# Designing a minibinder against an anti-anti-sigma factor

The site on this gammaproteobacterial anti-anti-sigma factor poses a problem of mixed chemistry. Its strands and loops place aromatic and aliphatic side chains among charged groups and exposed backbone. A binder has to cover the nonpolar surface while offering partners to the polar groups it shields from water.

Target sequence: MQSGEVLAGCVEQIFYLRFTGDVRLPWCVSLEDYCNHVLQNKAVDSLLVDLSQSENLDSTTLGILAKIGIAAKSKLGSVPSIYLDDAGIERLLASMGFTAIFNVYRLPPPALPQLPVLPILDVVEDEMQDSVIDAHRALMQMNQRNSEQFESLVETLEQSRDQARNHKHDHKHDHKQGNETP

Starting binder, 68 residues: MVSVEDFNAEDQAFIRELAKNVRRVHGRDASREEIRKVLRAWANSPEVQRLGITGAELENIIYRLPRA

Folding the sequences together gives this model.
Amino acid sequence: MQSGEVLAGCVEQIFYLRFTGDVRLPWCVSLEDYCNHVLQNKAVDSLLVDLSQSENLDSTTLGILAKIGIAAKSKLGSVPSIYLDDAGIERLLASMGFTAIFNVYRLPPPALPQLPVLPILDVVEDEMQDSVIDAHRALMQMNQRNSEQFESLVETLEQSRDQARNHKHDHKHDHKQGNETP
Amino acid sequence: MVSVEDFNAEDQAFIRELAKNVRRVHGRDASREEIRKVLRAWANSPEVQRLGITGAELENIIYRLPRA
Repeated sequence: MQSGEVLAGCVEQIFYLRFTGDVRLPWCVSLEDYCNHVLQNKAVDSLLVDLSQSENLDSTTLGILAKIGIAAKSKLGSVPSIYLDDAGIERLLASMGFTAIFNVYRLPPPALPQLPVLPILDVVEDEMQDSVIDAHRALMQMNQRNSEQFESLVETLEQSRDQARNHKHDHKHDHKQGNETP
Repeated sequence: MVSVEDFNAEDQAFIRELAKNVRRVHGRDASREEIRKVLRAWANSPEVQRLGITGAELENIIYRLPRA
């Protein structure tokens, strides 16, 4: 089993994140919730992200990482760091515009403290759908190239969400107008 | 005054690789403040600890390394 993990913790005012293997969709809400909690409630002044053991990052994970980086830069007043070892991941981050948010170093990170594995939260489908859409919108807001790359996907995801929720909900409704329903 | 040539080959390679990354990210004329911020993450690492020098000394070495 080649599933990925996220390890996270705060030591000596540094917020550490480590991605291992192939981190995918089930981690997205847990990661974002944890990072928001740390940035709101912990006395940290910097963020360090270790991607040196990551095998792959999908676009949803990249979007959440971008959101976390933007929030950290704003809240902490410092540019967050990424350490990585793979030229392919480095090029992926650069092509998506991550060098505008993060200082990206092509070398293994310093020795990280012992970090616990972040538990995966059991979230409902609607919350997961929202998280995926929001992550891609975050990528789109980074630059024009990302906006053009993800616009069609996001439109499709939003339509699918709206249809599923109209079908599932017993509601009085945030009922959509007729011209928005296929 | 400590210079990179005072270290063994392994330690020189580490210092030069770190300096290369600092300059790639922050530009060829990376400021002392930028270098210091990077070095904070490394302060307790075995690679830096075994150099036996202060953070200020390592900052100075990296700042003064030839850029070409």

All structures and binding outcomes here are computed, and none has been measured.

At the start, the binder's helix 1 lies along the target's N103 to L107, while helix 2 reaches the target's D45, Y83, Y105 and the prolines P109 and P110. Each trial makes substitutions in the parent, meaning the best binder so far.

## Trial 1: R24A, R40K, A41V

Predicted affinity is lower with R24A, R40K and A41V, so the starting design remains the parent. In helix 1, alanine gives up R24's faint contact with the target's E90 and R106. In helix 2, K40 preserves the salt bridge to the target's D45 and adds packing on its I14, while V41 sits more firmly against its L48 and P110. Losing a positive charge near E90 may contribute, but the contacts offer no clear explanation.

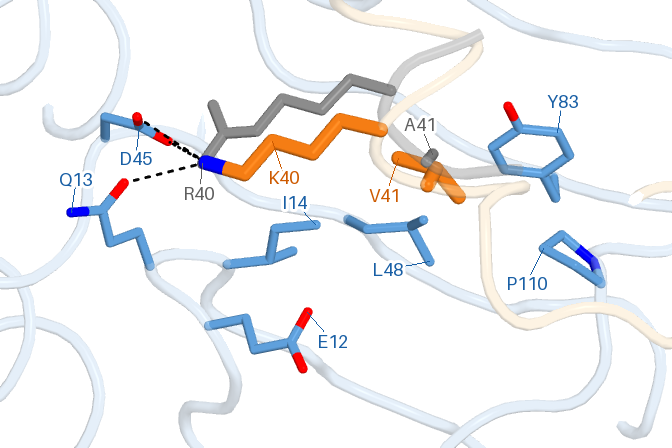
R40K and A41V near the target's I14, D45, L48 and P110, with old side chains gray, new ones orange and target residues blue. Throughout, dashed lines are the polar contacts of just the one model drawn; the discussion ignores those that don't recur across predictions.

## Trial 2: L18A, H26F, P46G

L18A, H26F and P46G bring a large predicted loss, with no reliable placement of the binder. The parent's H26 hydrogen-bonds to the target's Y105, which a phenylalanine ring cannot do. Its L18 and P46 only graze the target's L107 and A111, respectively, though replacing them could also loosen the binder's own helices.

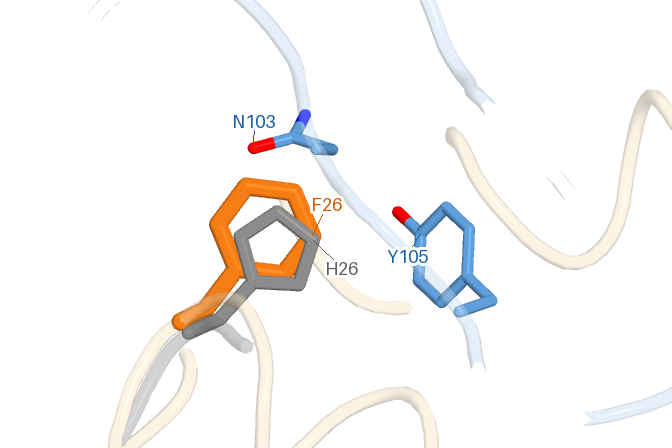
H26F beside the target's N103 and Y105, with the variant superimposed on the parent's pose.

## Trial 3: V25L, H26L, P46A

With V25L, H26L and P46A, the design comes out far behind in the prediction, and its binding mode is uncertain. The parent's V25 rests on the target's N103 and Y105, where the longer leucine may fit poorly. L26 again removes the polar partner for that tyrosine. The proline opening helix 3 is also replaced again, so these effects cannot be separated.

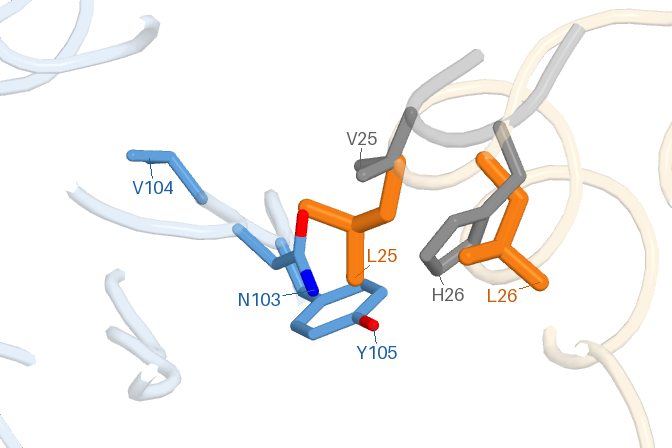
V25L and H26L near the target's N103, V104 and Y105, overlaid on the parent's pose.

## Trial 4: N21D, V25M, V38A

Predicted affinity decreases sharply with N21D, V25M and V38A, and no dependable complex emerges. The parent's N21 hydrogen-bonds to the backbone of the target's R106 and lies against R106 and L107. Aspartate has a similar shape, but brings a charge and lacks the amide's hydrogen-bond donor. The binder's V25 and V38 both touch the target's Y105, so lengthening one and shortening the other may disturb the fit around that ring.

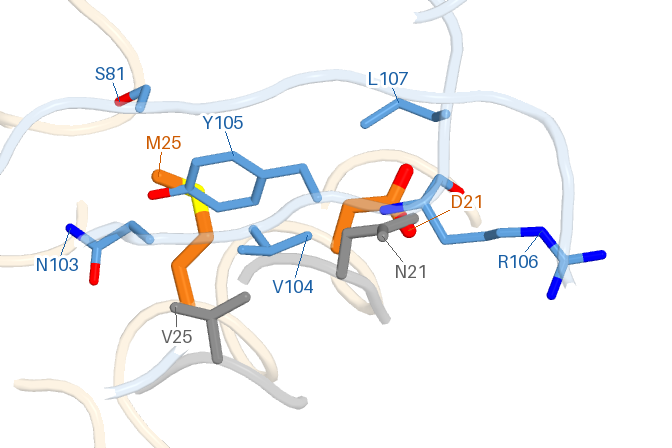
V25M and N21D along the target's N103 to L107, shown in the parent's pose.

## Trial 5: E17I, V25I

The E17I, V25I variant scores far below the parent in the prediction and has no trustworthy pose. Isoleucine adds just one carbon to V25, which may be enough to crowd the target's N103 and Y105. However, E17 lies at the fringe of the target's R106 and L107, and removing its negative charge could also matter.

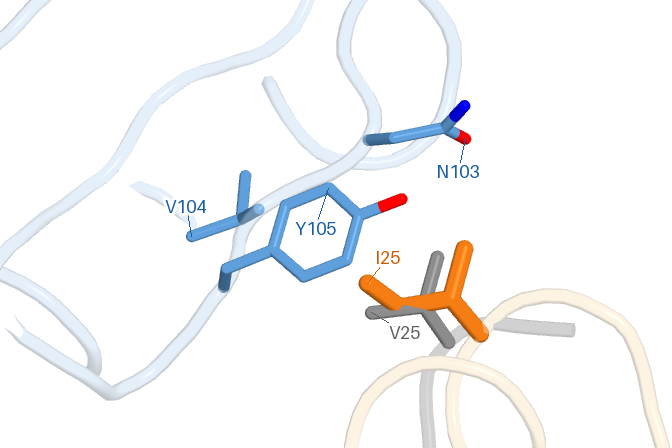
V25I next to the target's N103, V104 and Y105.

## Trial 6: E17Q, R24K, A41S

E17Q, R24K and A41S give a large predicted loss. Q17 now packs against the target's L107, and K24 makes a salt bridge to its E90, where the parent had only glancing contacts. S41, like the alanine before it, just brushes the target's L48 and P110, and now also its Y83. These contacts look no worse and do not account for the result.

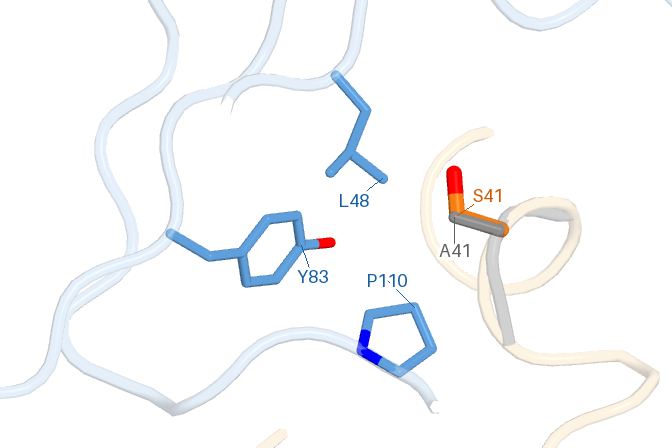
A41S near the target's L48, Y83 and P110.

## Trial 7: V25Y, R40P, A41L

Predicted affinity is much lower with V25Y, R40P and A41L, and the binder's position is unresolved. Tyrosine puts a bulky ring where valine met the target's N103 and Y105, and L41 adds bulk near its L48. P40 cannot form a salt bridge to the target's D45 and, lacking a backbone NH, probably distorts helix 2.

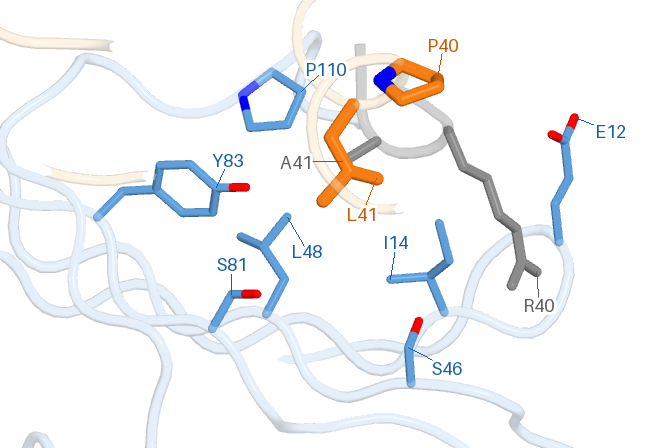
A41L and R40P near the target's I14, S46, L48, Y83 and P110.

## Trial 8: E17N, A41G, S45K

E17N, A41G and S45K leave the design far behind in the prediction, without a credible bound arrangement. The parent's small loop residue S45 sits against the target's P110, where a long, charged lysine may be hard to accommodate. Glycine at 41 could destabilize helix 2, and N17 removes the binder's charge near the target's R106.

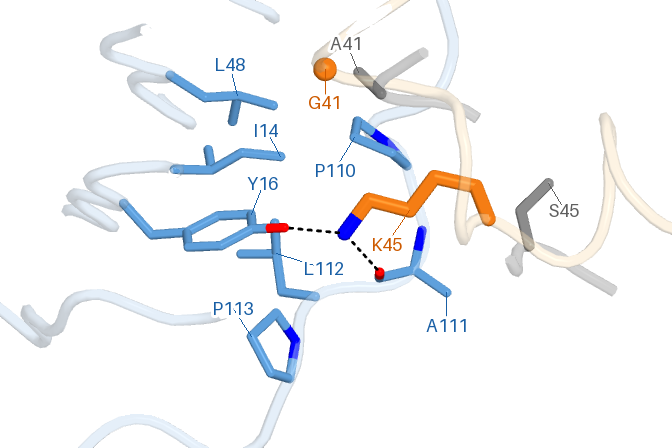
S45K and A41G near the target's L48, P110 and A111.

## Trial 9: V25I, V38E, R40K

A large predicted loss follows V25I, V38E and R40K, with the docking again uncertain. E38 places a carboxylate where valine covered the target's Y105, probably at a cost in stripping water from the charge. I25 enlarges another binder side chain touching that ring. K40 could still reach the target's D45 in trial 1, making it a less obvious cause.

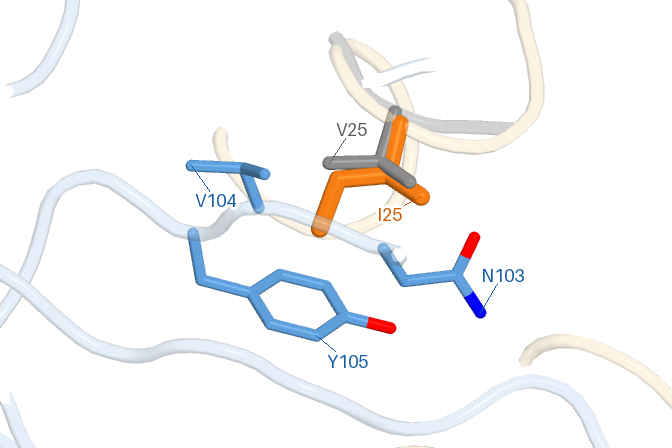
V25I beside the target's N103 and Y105, with the variant placed in the parent's pose.

## Trial 10: E17D, N21H, V25A

Predicted affinity decreases greatly with E17D, N21H and V25A, and no convincing pose is found. The rigid ring of H21 may be unable to reproduce asparagine's hydrogen bond to the backbone of the target's R106. D17 keeps its charge on a shorter side chain, and A25 offers less surface to the target's N103 and Y105.

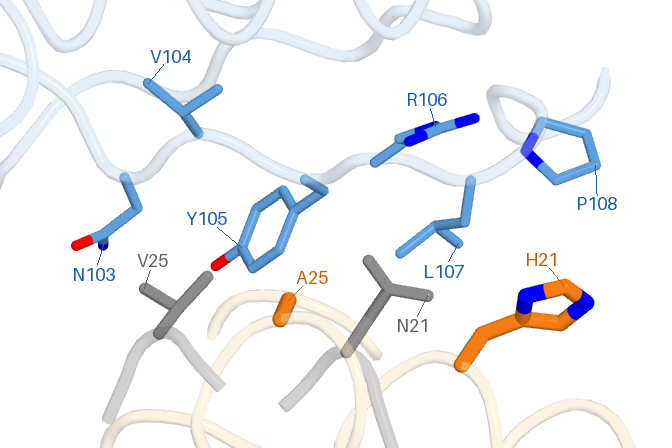
N21H and V25A along the target's N103 to P108.

## Trial 11: R24Y, V25A

R24Y and V25A leave predicted affinity about unchanged, and the parent is retained. Y24 makes no lasting target contact, and A25 only skims the target's N103. The binder's H26 and V38 both let go of the target's Y105. In exchange, H26 packs on the target's T99, while the binder's R40 meets the target's I14 and hydrogen-bonds to its S46.

This rearrangement may offset the losses. It also shows that V25A can be tolerated, pointing toward N21H or E17D as the difficulty in trial 10.

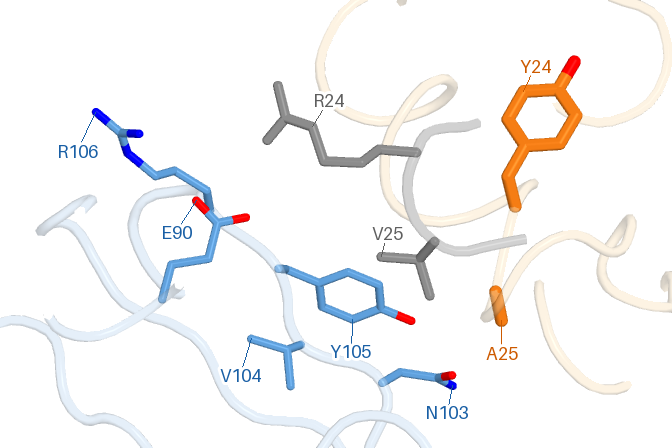
V25A and R24Y near the target's E90, N103, Y105 and R106.

## Trial 12: N21Q, V38F, A41Q

Predicted affinity is higher with N21Q, V38F and A41Q, and this design becomes the parent. Q21 keeps an amide, along with the hydrogen bond to the backbone of the target's R106 and the packing on R106 and L107. F38 spans the target's Y83 and Y105, whereas valine reached only Y105.

Q41 replaces a marginal alanine contact, laying its carbon chain against the target's L48 and hydrogen-bonding to its S81 and Y83. Both helix 2 substitutions suit a surface of rings and hydroxyls, although this trial cannot apportion the gain.

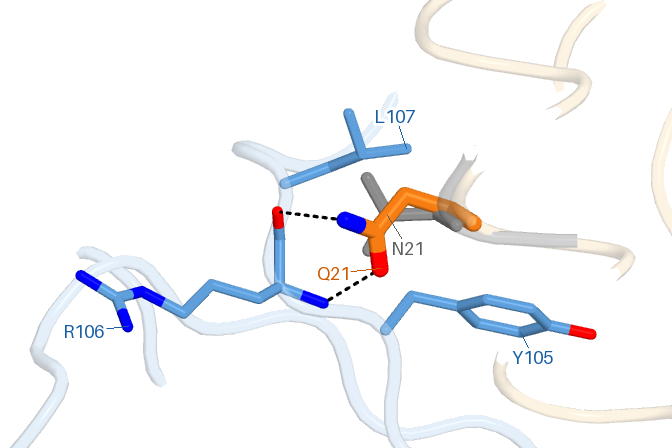
N21Q beside the target's Y105, R106 and L107.

## Trial 13: Q21N, R24V, Q41E

The design carrying Q21N, R24V and Q41E comes out behind in the prediction. N21 retains the backbone hydrogen bond but no longer packs on the target's R106. V24 loses the salt bridge that R24 makes to the target's E90 in this parent. E41 keeps glutamine's contacts with the target's L48, S81 and Y83, though its charge may be costly to bury.

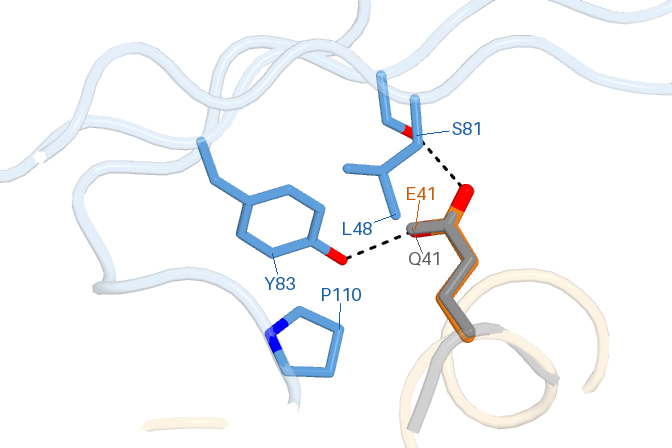
Q41E among the target's L48, S81, Y83 and P110.

## Trial 14: M1P, Q21N, R40H

M1P, Q21N and R40H result in a predicted loss. The binder's first residue has no stable target contact in either form, and N21 again loses packing on the target's R106. The parent's R40 pairs with the target's D45 and hydrogen-bonds to the backbone of its E12. Histidine, shorter and mostly neutral, does neither and only grazes the target's I14, D45 and S46. Reduced reach at both interface positions is a plausible cause.

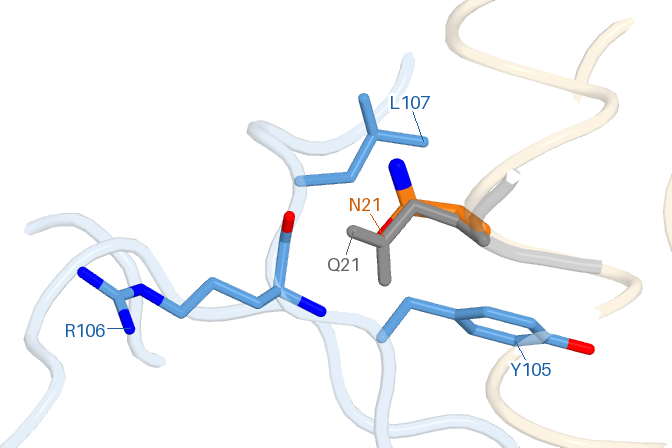
Q21N beside the target's Y105, R106 and L107.

## Trial 15: L18I, R24K

Predicted affinity increases with L18I and R24K, and both are carried forward. I18 packs against the target's L107, which leucine scarcely reached, and K24 maintains the salt bridge to its E90. Elsewhere, the binder's S45 gains a hydrogen bond to the backbone of the target's A111, while the binder's W42 leaves L107. The gain may reflect a small resettling of the interface. R24K also appeared in trial 6, so that loss more likely involves E17Q, A41S or the combination.

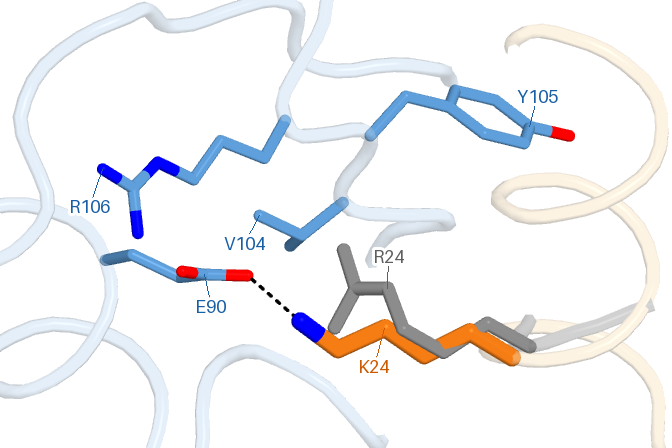
R24K near the target's E90 and R106.

## Trial 16: E17Q, F38W, R40P

With E17Q, F38W and R40P, the variant scores far below the parent in the prediction and cannot be placed with confidence. The parent's F38 now fits against the target's Y83, Y105 and L107, where tryptophan may be too large. P40 again threatens helix 2 and removes the partner for the target's D45. Q17 neutralizes a glutamate that lies on the target's L107.

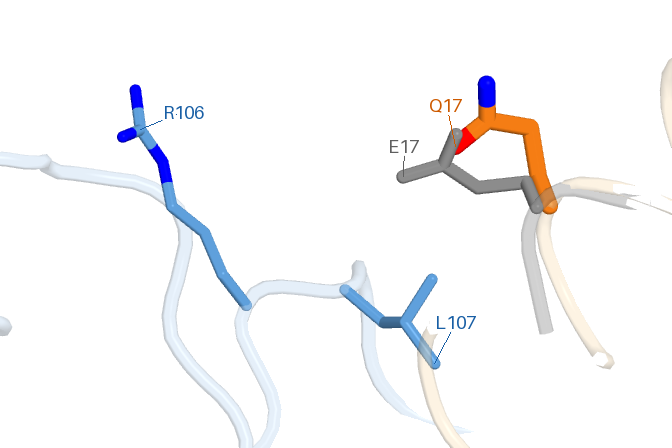
E17Q near the target's R106 and L107, overlaid on the parent's pose.

## Trial 17: Q21R, H26P, S45K

Q21R, H26P and S45K make predicted affinity much lower, leaving the pose in doubt. R21 replaces the amide bonded to the backbone of the target's R106 and brings like charges together. P26 cannot hydrogen-bond to the target's Y105 and may deform helix 1. K45 replaces a compact serine fitted against the target's P110 and A111. Any of these could be responsible.

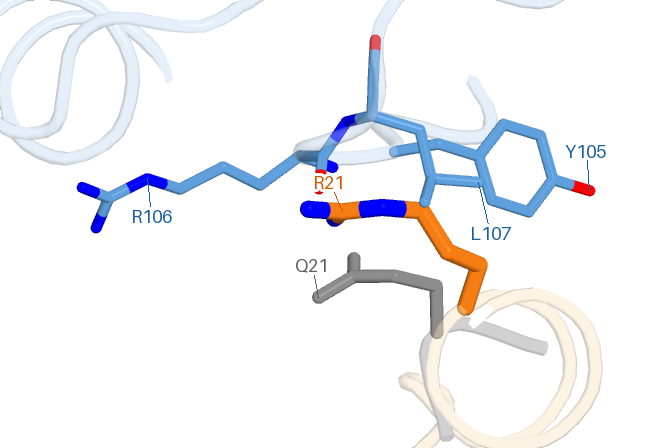
Q21R beside the target's Y105, R106 and L107, superimposed on the parent's pose.

## Trial 18: S3R, G55A, P66V

S3R, G55A and P66V give a predicted gain and are kept. None of these positions holds a steady target contact before or after, so contacts do not explain the change. R3 lies in the binder's N-terminal loop, and A55 and V66 lie in helix 4. Replacing glycine and proline may stabilize that helix and support the interface indirectly.

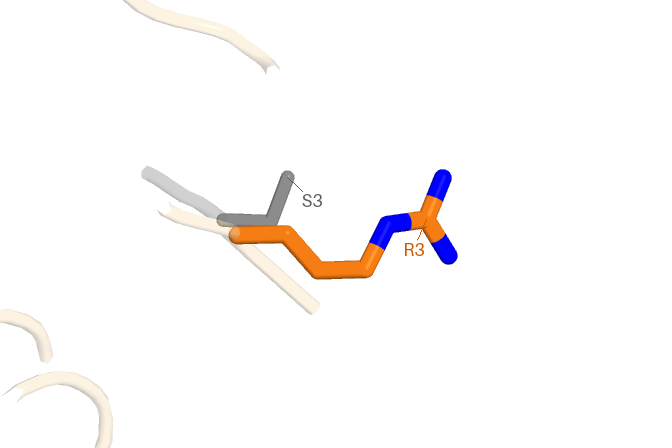
S3R, with no target residue near enough to be drawn.

## What the target wants from a binder

The best design is that of trial 18, which carries S3R, L18I, N21Q, R24K, V38F, A41Q, G55A and P66V. It comes out far ahead of the start in the prediction, with a confidently modelled interface.

Final binder: MVRVEDFNAEDQAFIREIAKQVRKVHGRDASREEIRKFLRQWANSPEVQRLGITAAELENIIYRLVRA

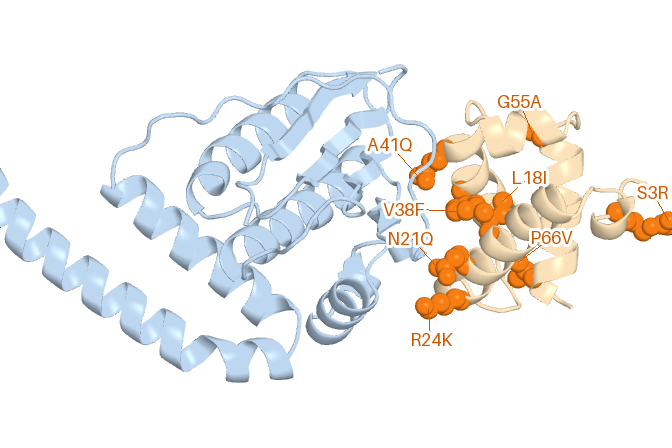
The final complex, with the target pale blue, the binder pale orange and side chains that differ from the start as orange spheres.

On helix 1, the predictions favor an amide at 21, preferably glutamine, to hydrogen-bond to the backbone of the target's R106. The binder's E17 and I18 cover the target's L107, and a positive side chain at 24 pairs with its E90. Position 25 appears to need a small side chain by the target's N103 and Y105, with the binder's H26 supplying a hydrogen bond to that tyrosine.

On helix 2, they favor phenylalanine at 38 against the target's Y83, Y105 and L107, arginine at 40 for its D45, and glutamine at 41 to combine packing on its L48 with hydrogen bonds to its S81 and Y83. The binder's W42, never varied, hydrogen-bonds to Y83 and covers the target's P109 and P110. Just beyond, a small serine at 45 reaches the backbone of the target's A111.

The predictions disfavor designs with anything larger than valine at 25, a charge or ring at 21, alanine, glutamate or tryptophan at 38, lysine at 45, replacements for E17 or H26, or proline within the contacting helices. These substitutions were always tested in combination, so each warning is an inference about its individual effect.